Q: How does a small helical binder grip a surface that mixes greasy side chains with polar groups and exposed backbone? Covering the greasy parts pays, but any polar group cut off from water needs a new partner. That is the problem at this site on a HIT domain-containing protein.

The target sequence is: MNDLSACPFCDRIQRGEYDGLSGAVAHFEPLNPVTPGHRLFVPTVHVEHPNWGAVGNAMNHAELHASGQPWDFNLITSSGAAATQSVPHLHIHYVPRRPDDGLHLPWTGQKRGHHA

The starting minibinder, 84 residues long, is: SREEAIRELERVYEEVKGRISERSASSIEYIIKSVEYVRNSKNKELRRSVAEGAEEVRRSVLAADGRNRELDEAIEALKEKLRS

Here is the predicted structure of the unmutated complex.
């Protein structure tokens, strides 16, 4: 069913390489975190496309984690190459945010003058 | 057996999917796929986690669409077959 050699998230889950596992959702640090505390929340079954049940379940667990943390945050899931989905296994990014952390969102990359 | 529990949940799903919210139907379908993924797994932790997910879905469906005894029974049987 699942091609473990083709899906790194399935591979990590099968090897027990996660920090937590509950309700059919695993979570672990991504290979290249962009901020301290960056985590992926990943359904244990390989699903490529978002659907209400899988997304909802993973989002619920991501939000539960976030609610226990002191930072503002983004919860982001991306579908398709234009949205930069490079691993075709549904995952939710929990990205803790801090003032001036330098991270951009689709609507924050525009620079404006602030000179007095 | 796990196979029999899965088939029963699939049967119940087909009976109820037109009478419950789209969110609930999608959640049950997701759990069916999750159970199929782990049905032959020797990893007890994965099976336990999927059983937890099935209970979460059961509660969500109860809250959104009301009690369904056949669904409750199917999910309970499934949780029994998955637990280690």
């Amino acid at each position: 069913m699942n091609d473990l050699s083709a899906c790194p998230f399935c591979d990590r889950i099968q090897r027990g390489e996660y920090d937590g596992l509950s309700g059919a959702v695993a979570h672990f640090e991504p290979l290249n975190p962009v901020t301290p505390g960056h985590r992926l929340f990943v359904p244990t079954v390989h699903v490529e496309h978002p659907n209400w049940g899988a997304v909802g379940n993973a989002m619920n667990h991501a939000e539960l984690h976030a609610s226990g943390q002191p930072w503002d945050f983004n919860l982001i899931t991306s579908s398709g190459a234009a949205a930069t989905q490079s691993v075709p296994h549904l995952h939710i990014h929990y990205v803790p945010r801090r003032p001036d952390d330098g991270l951009h969102l689709p609507w924050t990359g525009q620079k404006r003058g602030h000179h007095a | 057996s796990r196979e029999e529990a899965i088939r029963e949940l699939e049967r119940v799903y087909e009976e109820v999917k037109g009478r419950i919210s789209e969110r609930s139907a999608s959640s049950i379908e997701y759990i069916i796929k999750s159970v199929e993924y782990v049905r032959n797994s020797k990893n007890k932790e994965l099976r336990r986690s999927v059983a937890e997910g099935a209970e979460e879905v059961r509660r969500s469906v109860l809250a959104a669409d009301g009690r369904n005894r056949e669904l409750d029974e199917a999910i309970e049987a499934l949780k029994e077959k998955l637990r280690s």

A: It uses two helices. Binder helix 2 lies against the target's Trp52, Val45 and their neighbours, while helix 3 runs along target Tyr18 and Leu21 to Ala24 and reaches His61. All structures and binding changes here come from computed predictions of each variant's interface, not from measurements.

Q: The first step is Gly53His, in the binder's helix 3. What happens?

A: It is predicted to bind about as well as the start, which remains the current lead. The glycine only grazes target Gly23, whereas histidine rests against Gly23, Ala24 and Asn57 and hydrogen-bonds to Asn57. Binder Asn43 also gains a bond to target Tyr18. However, binder Tyr30 loses its hold on Asn57, and binder Ser26 its bond to the target's Trp52 backbone, so gains and losses may cancel.

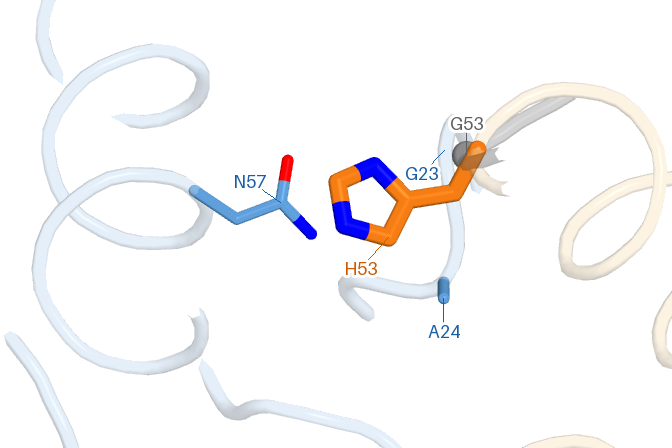
Binder Gly53His, with the old residue in gray, the new side chain in orange and target Gly23, Ala24 and Asn57 in blue. These views use one predicted model apiece and draw its polar contacts as dashes; only those that persist from model to model count as bonds in the text.

Q: What about Tyr30Phe with Lys33Leu, both in helix 2?

A: This pair is predicted to bind far more tightly and becomes the current lead. Phenylalanine gives up tyrosine's hydrogen bonds to target Asn57 and the Ala24 backbone, but still nestles among Pro43, Val45, Gly53, Ala54 and Asn57, and now presses on Ala24 too. Leu33, like the lysine, skims target Val45, and it also brushes Val47. Binder Glu22 replaces Arg23 against target Trp52, and binder Ser49 gains a backbone-to-backbone bond with target Gly23. Shedding the hydroxyl may let the ring settle better, though neither mutation can be credited alone.

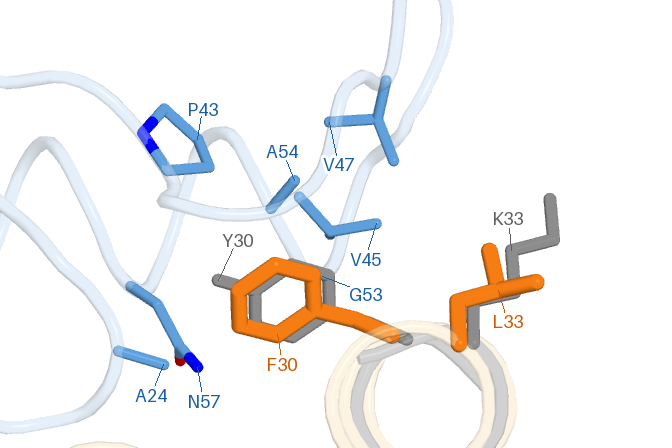
Binder Tyr30Phe and Lys33Leu with target Ala24, Pro43, Val45, Val47, Gly53, Ala54 and Asn57.

Q: And Ser26Leu in helix 2 with Glu45Gln in helix 3?

A: The variant is predicted to bind more weakly and is dropped. Leu26 still touches target Trp52 but cannot make serine's hydrogen bond to the target's Gly53 backbone. Gln45 keeps glutamate's contacts with target Tyr18 and Leu21, so the missing serine bond is the likelier cause.

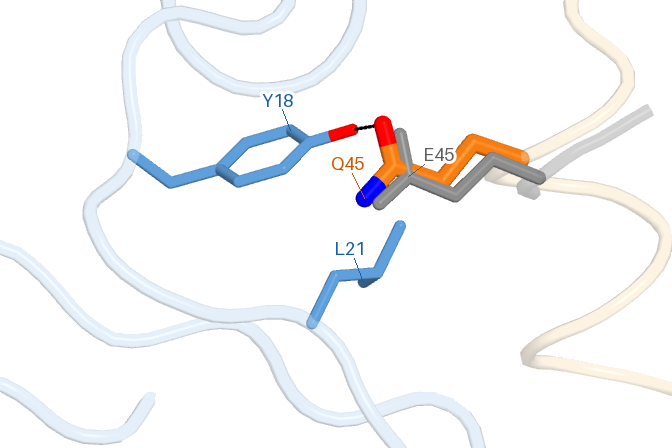
Binder Glu45Gln beside target Tyr18 and Leu21.

Q: How do Glu22Tyr, in helix 2, and Asn43Phe, in the following loop, fare?

A: Together they are predicted to bind far worse, and neither is kept. Tyr22 leans on target Trp52 as glutamate does. Phe43 lies against target Gly16 and Tyr18, where asparagine only skims Tyr18. These contacts do not explain the loss.

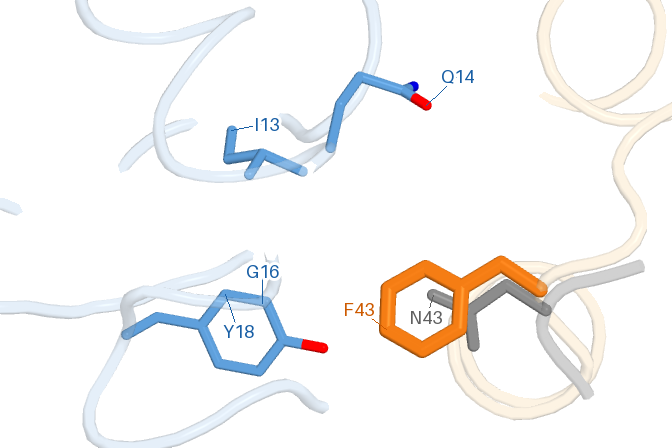
Binder Asn43Phe with target Ile13, Gln14, Gly16 and Tyr18.

Q: What does Ser34Met do in helix 2?

A: Predicted binding is much weaker, so serine stays. It sits just within reach of target Ala24 and Val45, and with methionine the binder cannot be placed reliably. There may be too little room for a long side chain.

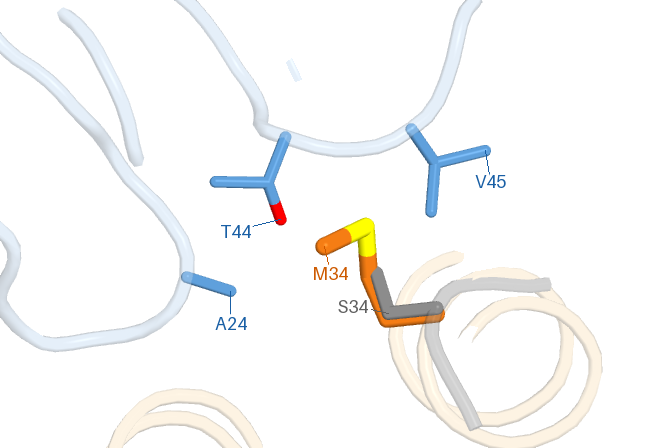
Binder Ser34Met near target Ala24, Thr44 and Val45.

Q: And Tyr37Asp, a turn further along?

A: This design is predicted to bind better and becomes the current lead, carrying Phe30 and Leu33 with it. Tyrosine hydrogen-bonds to target Gln14 and covers Thr44 and Val45, while aspartate keeps only the Val45 contact. Reduced contact does not itself explain a gain, but a short, charged side chain may suit a spot that water can still reach.

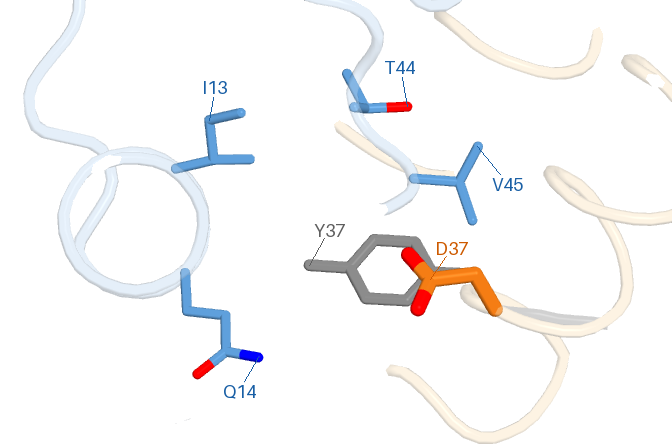
Binder Tyr37Asp with target Ile13, Gln14, Thr44 and Val45.

Q: What comes of Ser34Val in helix 2 plus Asn43Met in the loop?

A: The pair is predicted to bind far more weakly and is discarded. Serine lightly touches target Ala24 and Val45, and asparagine target Tyr18, but the variant has no dependable arrangement to compare. Branched valine might crowd the interface, although its effect cannot be separated from methionine's.

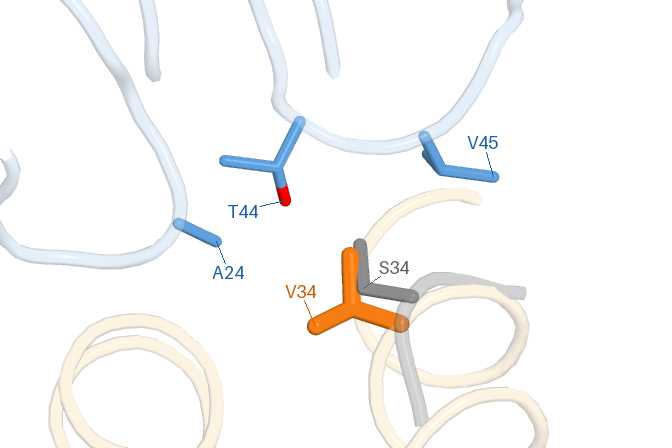
Binder Ser34Val, laid onto the earlier design's pose, with target Ala24, Thr44 and Val45.

Q: How about Ser34Asn together with Glu76Arg in helix 4?

A: The prediction is far worse binding, so the current lead stands. Asn34 brushes target Thr44 as well as Ala24 and Val45, and position 76 makes no lasting contact either way. The losses lie elsewhere: binder Glu22 leaves target Trp52, binder Phe30 leaves target Ala24, and binder Ser49 loses its backbone bond to target Gly23. That suggests the helices sit differently.

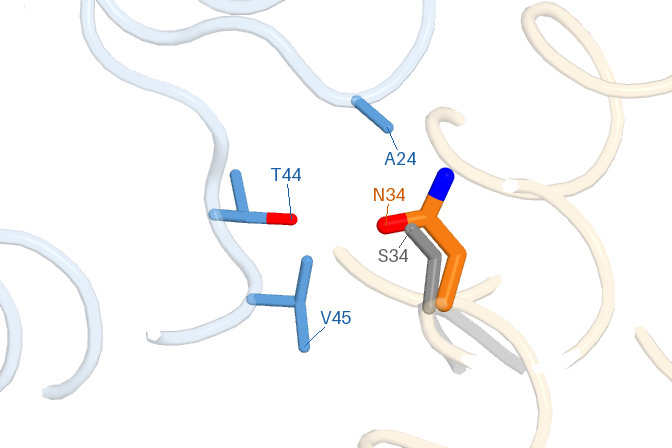
Binder Ser34Asn beside target Ala24, Thr44 and Val45.

Q: What does the binder's Gly53His do on the current lead?

A: Here it is predicted to bind far worse, and glycine stays. Histidine again turns a light touch into packing against target Gly23, Ala24 and Asn57, with a hydrogen bond to Asn57. Meanwhile binder Phe30 loses Ala24 and Asn57, and binder Ser49 its backbone bond to Gly23. Histidine seems to compete with the ring. That may cost more now because the start has neither this Ala24 packing nor this backbone bond to lose.

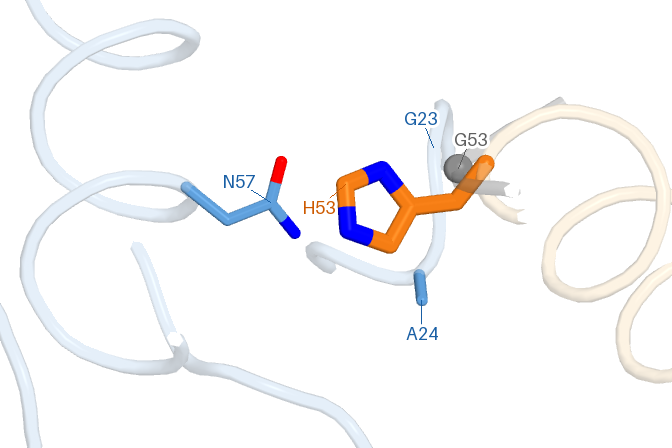
Binder Gly53His with target Gly23, Ala24 and Asn57.

Q: And Ser34Asn by itself?

A: It is predicted to bind worse and is not kept. Asparagine meets target Val45 more fully than serine does, but binder Glu22, Phe30 and Ser49 lose the same contacts as in the paired step. This mutation is therefore enough to disturb them. The contacts do not show why the drop is larger with Glu76Arg.

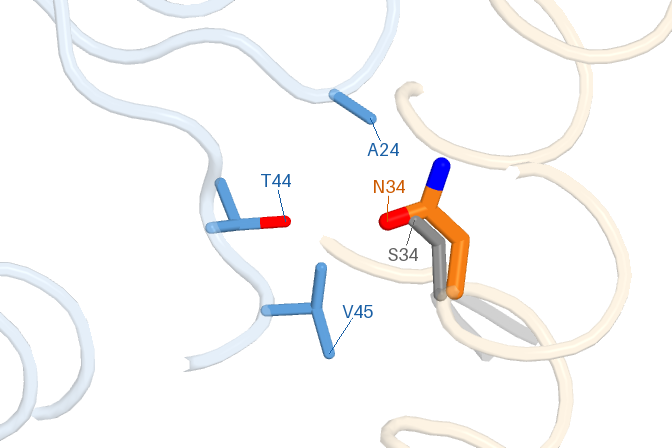
Binder Ser34Asn near target Ala24, Thr44 and Val45.

Q: Suppose Gly53His comes with Ser27Glu, in helix 2?

A: Binding is predicted to be much weaker, and both are dropped. Glu27 lacks serine's faint contact with the target's Gly53. The binder's His53 again covers target Gly23, Ala24 and Asn57, and binder Phe30 again loses the latter two. New hydrogen bonds, from binder Ser41 to target Gln14 and from binder Asn43 to the target's Ile13 backbone, apparently do not compensate. Binder Glu22 also leaves target Trp52.

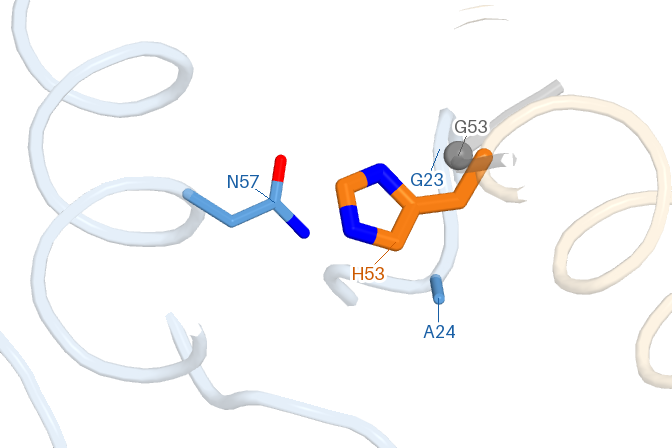
Binder Gly53His beside target Gly23, Ala24 and Asn57.

Q: What about Phe30Leu in helix 2 with Arg48Met in helix 3?

A: That variant is predicted to bind far worse and is set aside. Of the ring's target partners, leucine retains only Ala54 and Asn57. Met48 loses arginine's slight touch on target Leu21, and binder Ser49 its backbone bond to target Gly23. Leucine is hydrophobic but probably cannot span the patch that a flat ring covers.

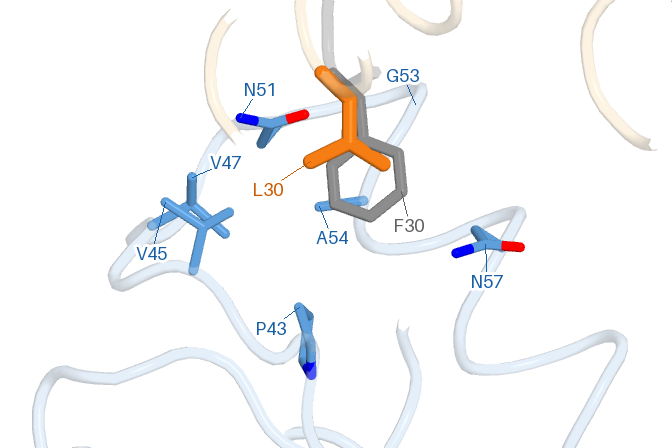
Binder Phe30Leu with target residues including Pro43, Val45, Gly53, Ala54 and Asn57.

Q: And Phe30Lys with Glu45Asp?

A: These are predicted to bind much more weakly, so the current lead is unchanged. The binder docks differently, with Lys30 against target His46 instead of the ring's patch. The shorter Asp45 loses the hydrogen bond to target Tyr18 and only grazes Leu21. Burying a charge in place of the ring would probably be costly, but both helices lose a foothold at once.

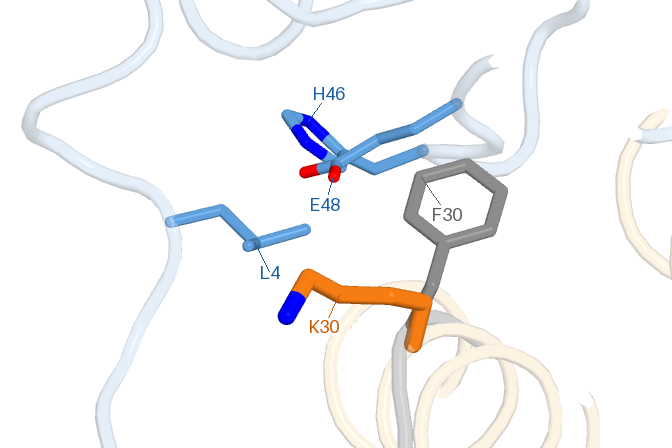
Binder Phe30Lys, with the old binder laid onto the new pose, near target Leu4, His46 and Glu48.

Q: What happens with Phe30Gln and Leu33Gln in helix 2?

A: Far weaker binding is predicted, and neither is carried forward. In the current lead, both side chains rest on target Val45, with the ring extending across to Asn57. The glutamine version has no trustworthy placement, plausibly because polar amides are poor substitutes for that nonpolar cover.

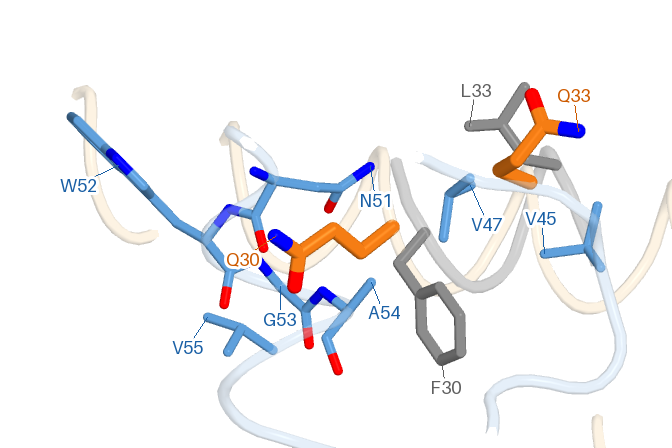
Binder Phe30Gln and Leu33Gln, laid onto the earlier design's pose, near target residues including Val45, Val47, Gly53 and Ala54.

Q: How do Arg23Ser and Asp37Val, in the same helix, compare?

A: They are predicted to bind worse than the current lead, which stays. Position 23 still skims target Trp52 and position 37 still meets target Val45, but binder Ser49 loses its backbone bond to target Gly23. Either mutation could be responsible.

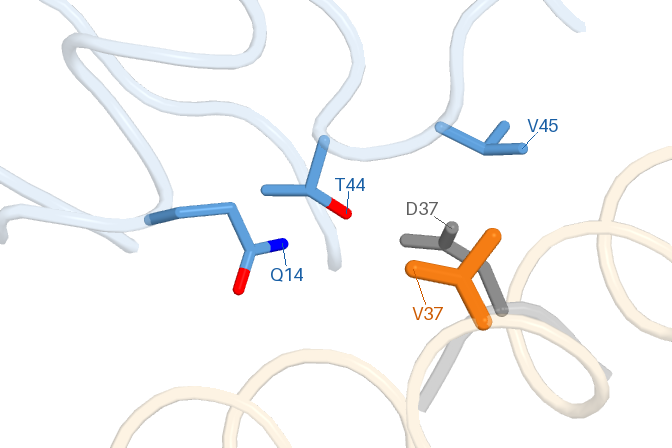
Binder Asp37Val with target Gln14, Thr44 and Val45.

Q: And Asp37Ile alone?

A: It is predicted to bind far more weakly, so aspartate is retained. Isoleucine also rests on target Val45, yet binder Glu22 loses target Trp52 and binder Phe30 loses target Ala24. With tyrosine and the valine variant also trailing aspartate, a reasonable inference is that bulky or greasy groups here hinder the seating of helix 2.

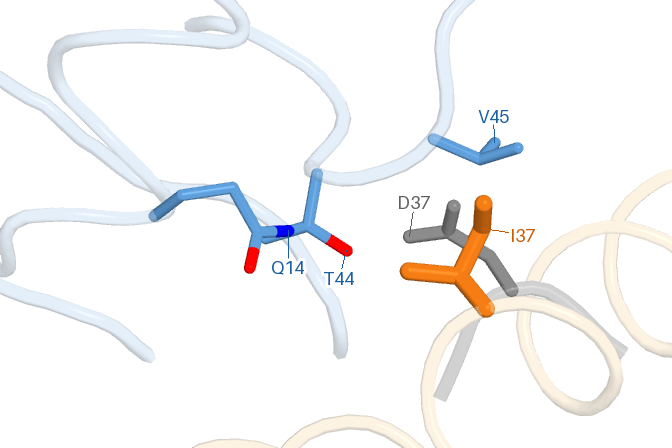
Binder Asp37Ile beside target Gln14, Thr44 and Val45.

Q: What does Ile32Leu do in helix 2?

A: Predicted binding is essentially unchanged, and the mutation is not adopted. Neither side chain makes sustained contact with the target, and the two are chemically alike.

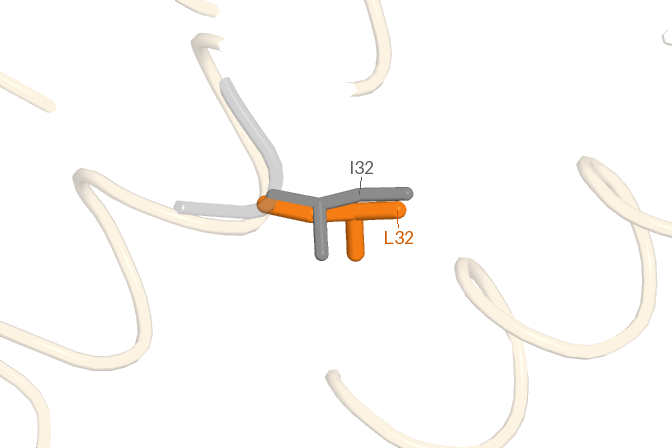
Binder Ile32Leu, with no target residue close enough to draw.

Q: And Arg83Leu in helix 4?

A: It is predicted to bind about equally well, so arginine stays. Neither residue engages the target, which probably explains why removing the charge matters so little.

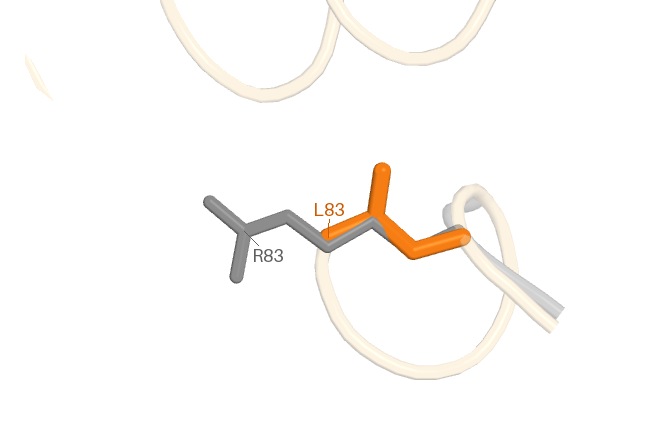
Binder Arg83Leu, with no target residue near enough to show.

Q: Which design comes out best overall?

A: The one carrying Tyr30Phe, Lys33Leu and Tyr37Asp. It is predicted to bind far more tightly than the start, and its interface is modelled with confidence.

Its sequence is: SREEAIRELERVYEEVKGRISERSASSIEFIILSVEDVRNSKNKELRRSVAEGAEEVRRSVLAADGRNRELDEAIEALKEKLRS

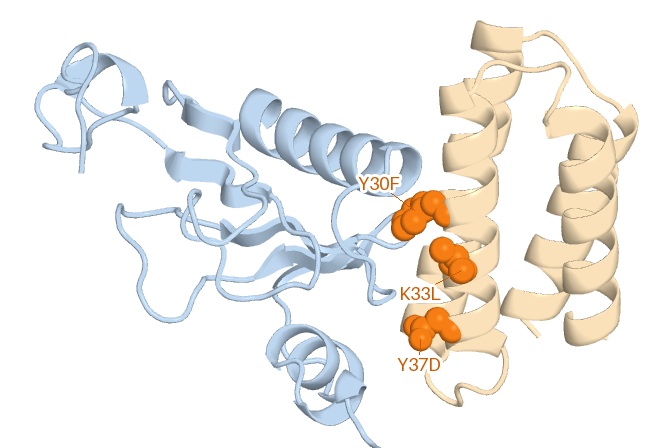
The whole final complex, with the target pale blue, the binder pale orange and the side chains that differ from the start as orange spheres.

Q: So what does this target want from a binder?

A: On helix 2, the predictions favor phenylalanine at position 30, covering target Ala24, Pro43, Val45, Gly53, Ala54 and Asn57, although every change there comes with a second mutation. Beside it, they favor a nonpolar Leu33 and a short, charged Asp37 against target Val45. Binder Glu22 and Ser26 meet target Trp52, with the serine also bonding to the target's Gly53 backbone.

On helix 3, the favored design supplies the polar partners. Binder Ser49 bonds to the backbone of target Gly23 and Ala24, Glu45 to target Tyr18, Glu52 to target Ser22 and Gly23, and Glu56 to target His61, while binder Leu46 covers target Leu21 and Thr44. Of these binder positions only 45 is varied, so the case for the others rests on modelled contacts.

The predictions also favor keeping binder Ser34 and Gly53 small. They disfavor greasy bulk at position 37, nonaromatic side chains at position 30, and new contacts that come at the expense of Phe30's packing or Ser49's backbone pairing.